The binder covered a patch of strands and adjoining loops, rich in methionine, on a DUF5640 domain-containing protein from Piscirickettsiaceae. The structures and outcomes described here are modelled predictions, plausible but never checked by experiment.

Target sequence: MKPLYTLILSLFLLGIAACSNTSDPGPLAGKWQLTGQVDMTISFRPGETEANGVIEKVHYKIEGKDVLVTYLEGMAKGMTMRYTLIDDQTAITNLGTLKKRPPNENSAPLSD

Starting design, a helical minibinder of 63 residues: SPEEEREAERIVDRIFHKLKVEGTPKEEVLQEILDVFNEYKRKGKNPAAMNYLLFLYMLISAQ

Computed backbone of the complex, before any changes:
Amino acid sequence: MKPLYTLILSLFLLGIAACSNTSDPGPLAGKWQLTGQVDMTISFRPGETEANGVIEKVHYKIEGKDVLVTYLEGMAKGMTMRYTLIDDQTAITNLGTLKKRPPNENSAPLSD
Amino acid sequence: SPEEEREAERIVDRIFHKLKVEGTPKEEVLQEILDVFNEYKRKGKNPAAMNYLLFLYMLISAQ
């Protein structure tokens, strides 16, 4: 049992270290309305974004209130955009303010 | 498409040439980026370049 326990523990630790989740948009997840210099919607989904009818693969990095979005494909490949969350419904960029759109399908009116 | 990518590259080159060589004020360059973005949006042209123009806007405005 002792040798098997040691082996199992080692495999478990490797699994935890490999579980870094760069696909998770965290607090930036969902559909947002950008208003300011331009008016458009943008969606952040696991492993991808959608904007102006274009889906592009990305990685996310969460740094406090910032979410860094690094593009894996497209003309912006290898470039990183920074979004700063001021609350769970509002993010700030140099292009303007993102307001989270309520996807009411998932937040069905359970309260009433 | 390859043609849309080449057009976008020419626009990017013009923007940086104005900014770095001609000394065009940053606010003027940023407005040109928005003008091109909005033209593509109205015409339904080159959606990949539209997203890249937004990146350039955020990059230049952060300088």

Each step made one replacement in the parent, meaning the best design up to that point.

## Step 1: F37Y

With F37Y, in helix 2, the design was predicted to bind better. Both rings rested against target V38. Elsewhere, binder F55 gained contacts with target Y71 and A76, and binder M58 with target Y83, while binder M50 left target N52. The benefit may therefore have been partly indirect. This variant became the parent.

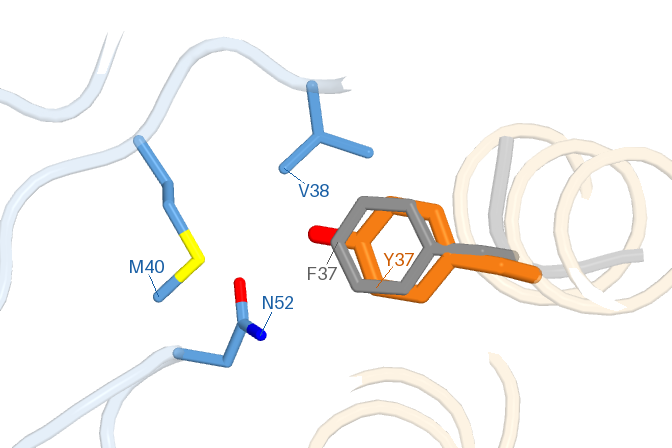
F37Y, with the old side chain in gray, the new one in orange, and target V38, M40 and N52 in blue. Here and below, any dashes link polar atoms that lie close in one sampled model; the text follows the consensus of the predictions, so the two can differ.

## Step 2: Y57Q

Y57Q, in helix 3, was predicted to bind worse. The tyrosine had lain against target Q37, N94 and L95, whereas glutamine only grazed Q37 and L95. Binder S61 also lost its hydrogen bond to target N94. A broad ring probably covered these loops better than a thin polar chain, and Y57 stayed.

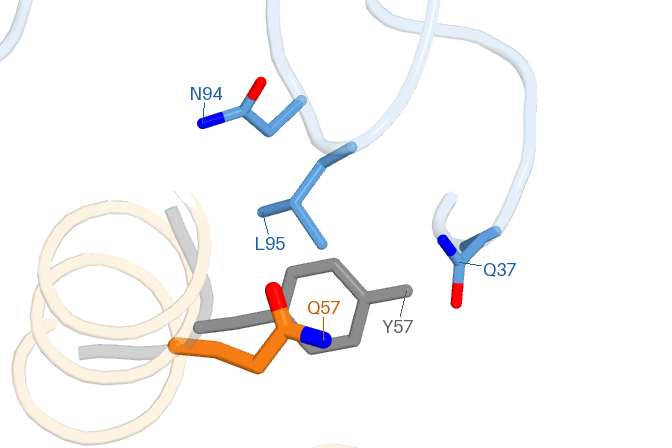
Y57Q beside target Q37, N94 and L95.

## Step 3: L54N

The helix 3 replacement L54N made predicted binding worse. Leucine had nestled among target V38, M40 and L95, but asparagine only brushed target M40 and N52, and the binder took a different pose. An amide likely suited this greasy patch poorly, and the parent stood.

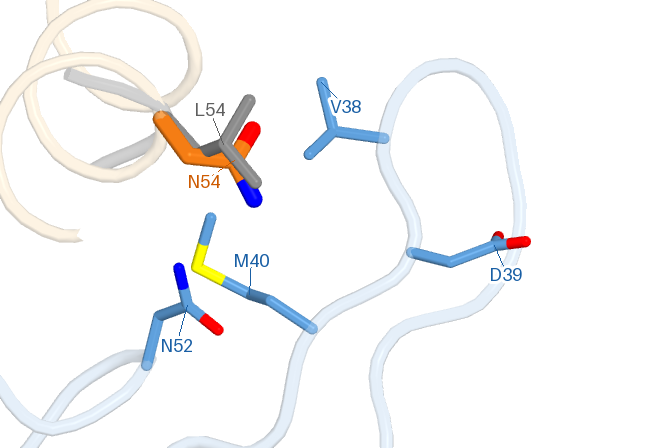
L54N near target V38, D39, M40 and N52, with the old binder overlaid on the new pose.

## Step 4: N51D

N51D, also in helix 3, was predicted to bind worse and was dropped. Asparagine had hydrogen-bonded to target N52 and the backbone of target A51. Aspartate bonded only to N52, through its own backbone. The binder shifted, gaining some contacts but losing its packing against target Q37, V38 and V54. Unlike asparagine, aspartate has no side-chain hydrogen to donate, which may explain the loss.

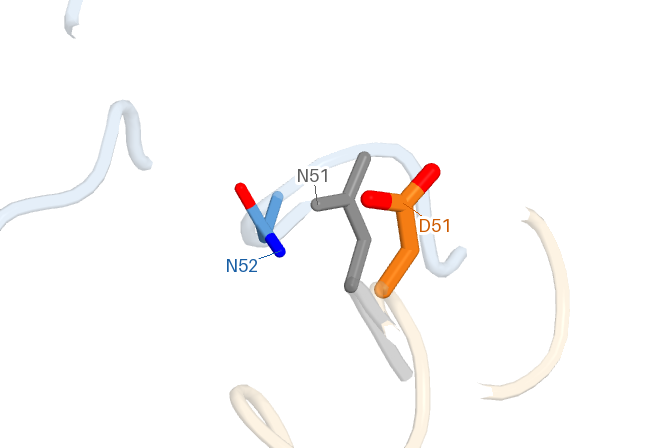
N51D and target N52, with the old binder superimposed on the new pose.

## Step 5: S61L

Near the end of helix 3, S61L gave a design predicted to bind far worse. Leucine still touched target N94 but could not keep serine's hydrogen bond to it. A new bond from binder Y57 to target Q37 did not compensate. Hydrophobic bulk may have been unwelcome at this polar loop, and S61 remained.

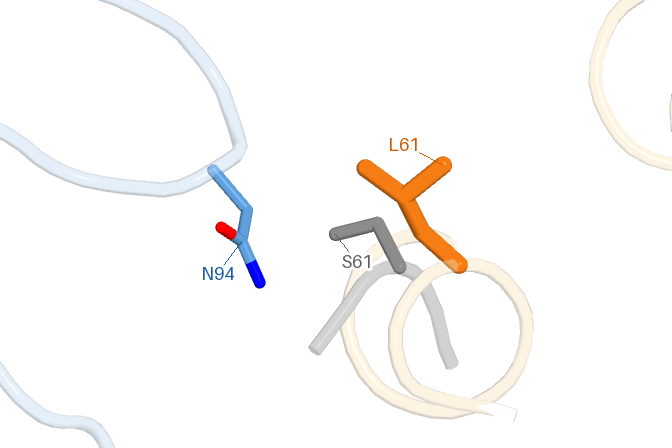
S61L next to target N94.

## Step 6: Y57V

Predicted binding was worse with Y57V. Of the tyrosine's target partners, Q37, N94 and L95, valine reached only L95, and binder S61 again lost its hydrogen bond. Together with Y57Q, this suggested that the position needed the ring's reach as well as its hydrophobicity. The parent was kept.

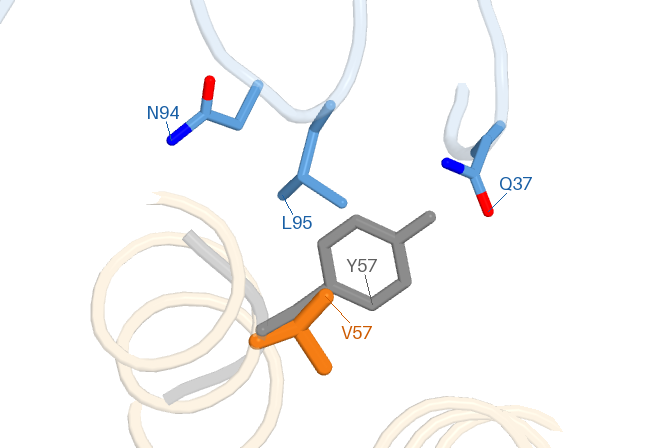
Y57V with target Q37, N94 and L95.

## Step 7: E9L

E9L, in helix 1, was predicted to bind about as well as the parent. Either side chain only skimmed target M75, so the chemistry here seemed to matter little. E9 stayed.

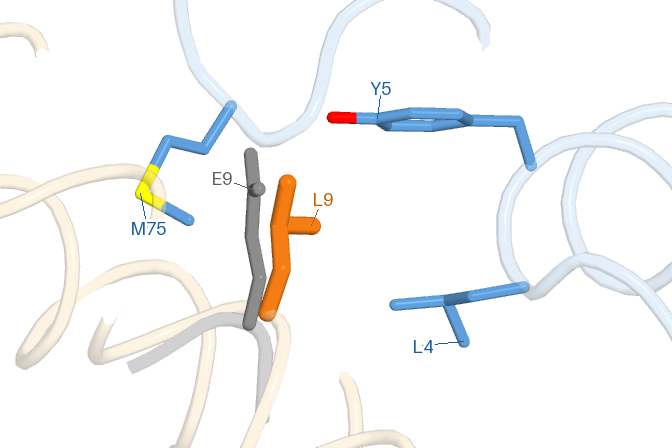
E9L with target L4, Y5 and M75, the old binder laid over the new pose.

## Step 8: L54V

The L54V variant was predicted to bind worse. Valine held on to target M40 and L95 but lost V38, and binder Y57 came away from target Q37. Although hydrophobic, valine was probably too short to fill the patch, and leucine was retained.

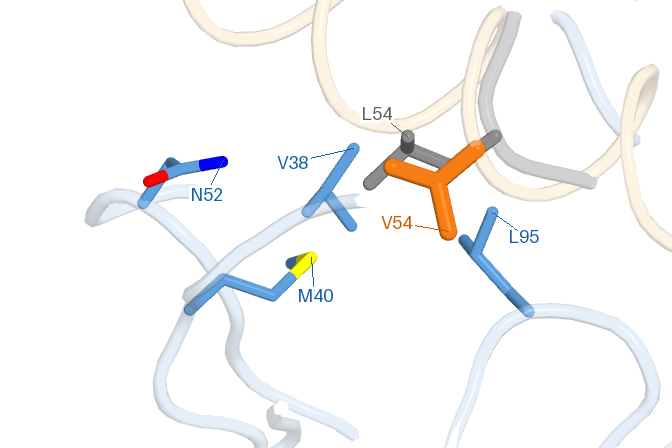
L54V among target V38, M40, N52 and L95.

## Step 9: M58E

With M58E, in helix 3, the design was predicted to bind better. Methionine had leaned on target M81, Y83, T93 and L95. Glutamate still packed against M81 and L95, and added hydrogen bonds to target T93 and N94 and to the backbone of N94 and L95. A carboxylate is a good acceptor for a loop's backbone amides, which likely outweighed the loss of the bond from binder S61 to target N94. E58 was carried forward.

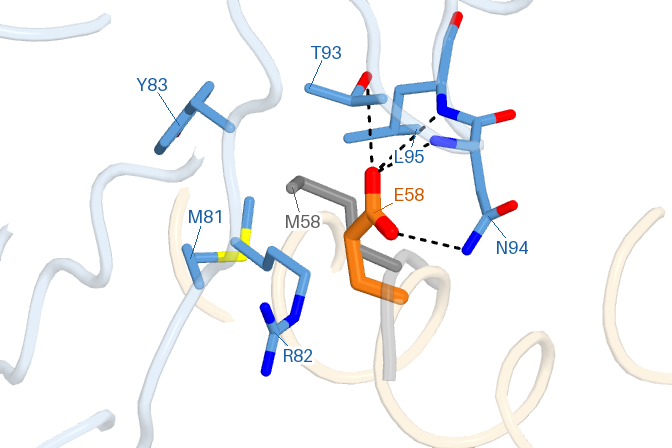
M58E facing target M81, Y83, T93, N94 and L95.

## Step 10: Y37H

Y37H was predicted to bind far worse. In the current parent, the tyrosine both touched target V38 and hydrogen-bonded to target N52. Histidine kept only the V38 contact, presumably because its smaller ring could not reach as far as the tyrosine hydroxyl. Y37 stayed.

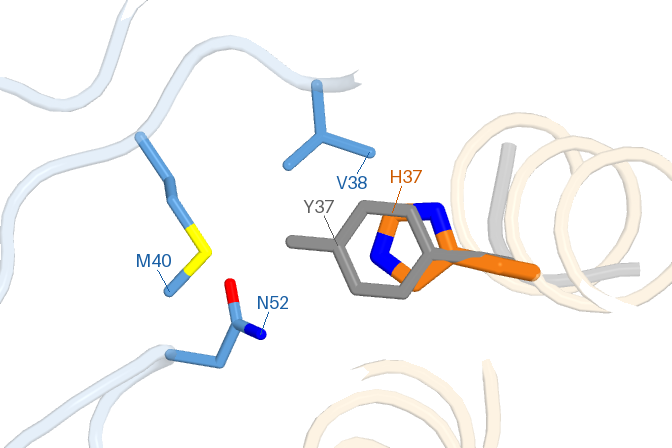
Y37H alongside target V38, M40 and N52.

## Step 11: N51R

N51R led to worse predicted binding. Arginine gave up the hydrogen bonds to target A51 and N52, instead contacting target Y71 and A76 and forming a salt bridge with target E56. The ion pair was apparently worth less than the bonds it replaced, and the parent stood.

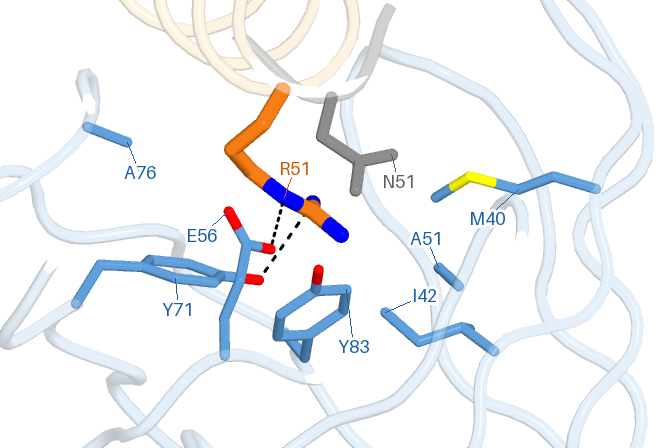
N51R amid target residues including A51, E56, Y71 and A76.

## Step 12: N51Y

The design carrying N51Y was predicted to bind far worse and was set aside. It could not be placed reliably on the target, so its contacts offered no explanation. Possibly the bulky ring did not fit where asparagine had bonded to target A51 and N52.

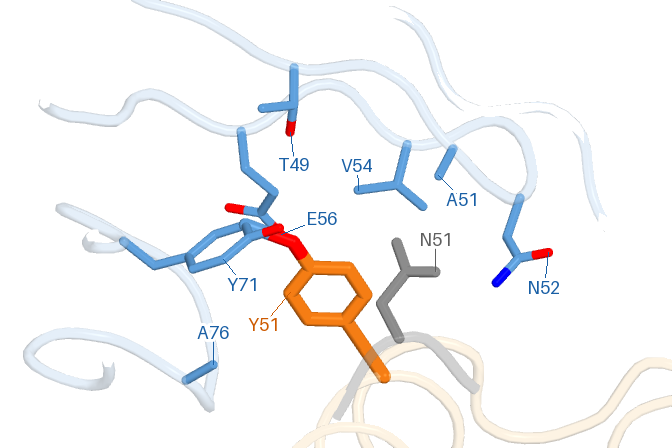
N51Y with target residues including A51, N52, V54 and E56.

## Step 13: F55V

F55V, in helix 3, was predicted to bind better. In this parent, phenylalanine touched target M79 and M81. Valine kept both and added target Y71 and A76, while binder L56 gained target M79. The smaller hydrophobic side chain may have let the helix settle more snugly. This design became the parent.

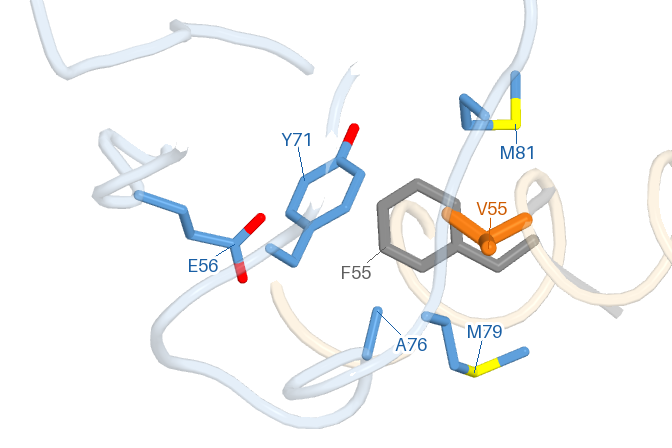
F55V against target Y71, A76, M79 and M81.

## Step 14: E58K

Predicted binding was far worse after E58K. Lysine touched target M81 and N94 but made none of glutamate's hydrogen bonds to target T93, N94 and L95, although binder S61 regained its bond to N94. The result fitted a loop that preferred an acceptor here, and E58 was kept.

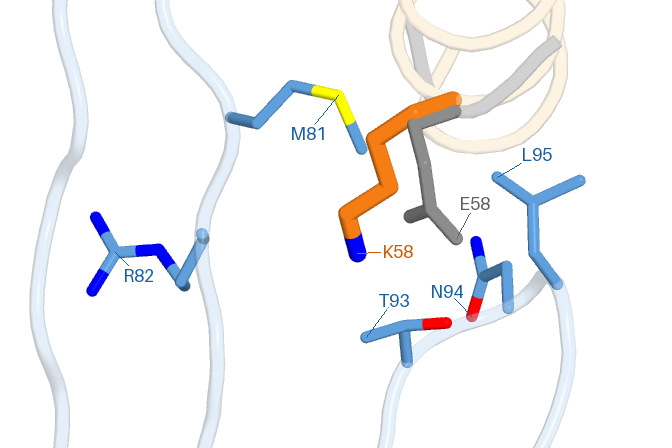
E58K near target M81, R82, T93, N94 and L95.

## Step 15: A48F

A48F, early in helix 3, left predicted binding essentially unchanged. Alanine had hardly reached target V54 and M75, while phenylalanine packed against both and against target E56, which also gained a hydrogen bond from binder N51. The contacts did not explain why this brought no gain. A48 stayed.

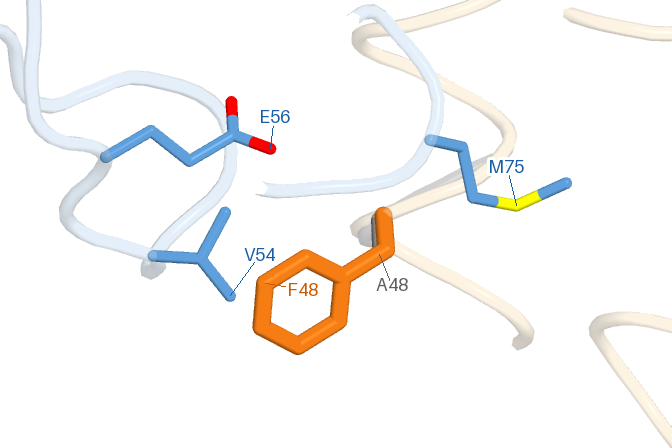
A48F beside target V54, E56 and M75.

## Step 16: L54M

The L54M variant was predicted to bind much like the parent. Methionine kept target M40 and L95 but not V38, and binder E58 lost its hydrogen bond to target T93. Valine had kept the same partners and fared worse, so hydrophobic volume may have mattered more than the V38 contact itself. L54 was retained.

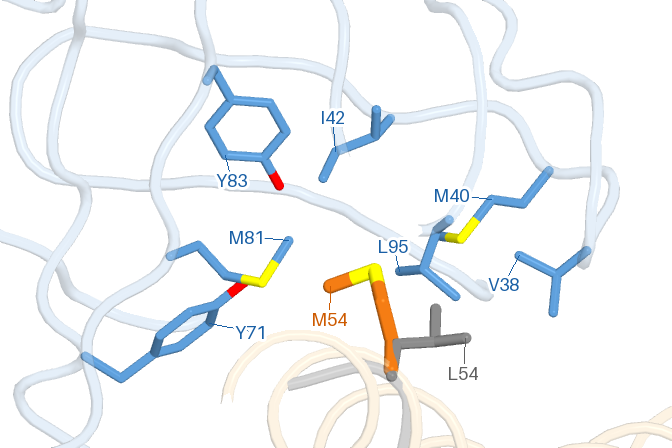
L54M among target residues including V38, M40, M81 and L95.

## Step 17: A62E

A62E, at the end of helix 3, made no appreciable difference to predicted binding. Alanine had no consistent partner, and glutamate merely grazed target R82 and N94, probably too loosely to matter. The parent was unchanged.

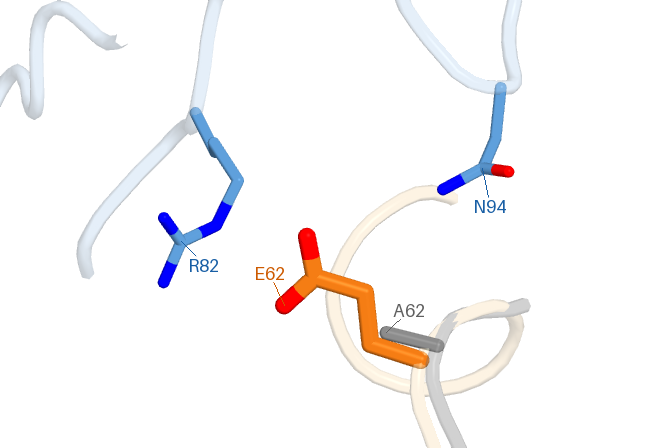
A62E near target R82 and N94.

## What the target wants from a binder

The best design came from step 13 and combined F37Y, F55V and M58E. It was predicted to bind far better than the start.

Final sequence: SPEEEREAERIVDRIFHKLKVEGTPKEEVLQEILDVYNEYKRKGKNPAAMNYLLVLYELISAQ

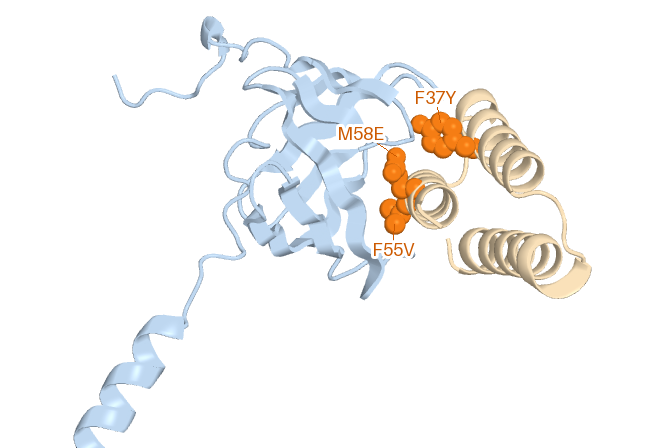
The final complex, with the target in pale blue, the binder in pale orange and the side chains that differ from the start as orange spheres.

The predictions favored an interface carried by helix 3, with a hydrophobic center flanked by hydrogen bonds. In the center, binder position 54 did best with leucine or methionine against target M40 and L95, and position 55 with compact valine against target Y71, A76, M79 and M81. Position 57 favored tyrosine across target N94 and L95.

Around that center, the preferred binder residues were N51 for target A51 and N52, E58 for target T93 through L95, Y37 for target V38 and N52, and the small, polar S61 beside target N94.

The predictions argued against a short or polar residue at binder position 54, removing the ring at 57, histidine at 37, lysine at 58, leucine at 61, and a charged or bulky residue at 51. The replacements tried at 9, 48 and 62 made little predicted difference.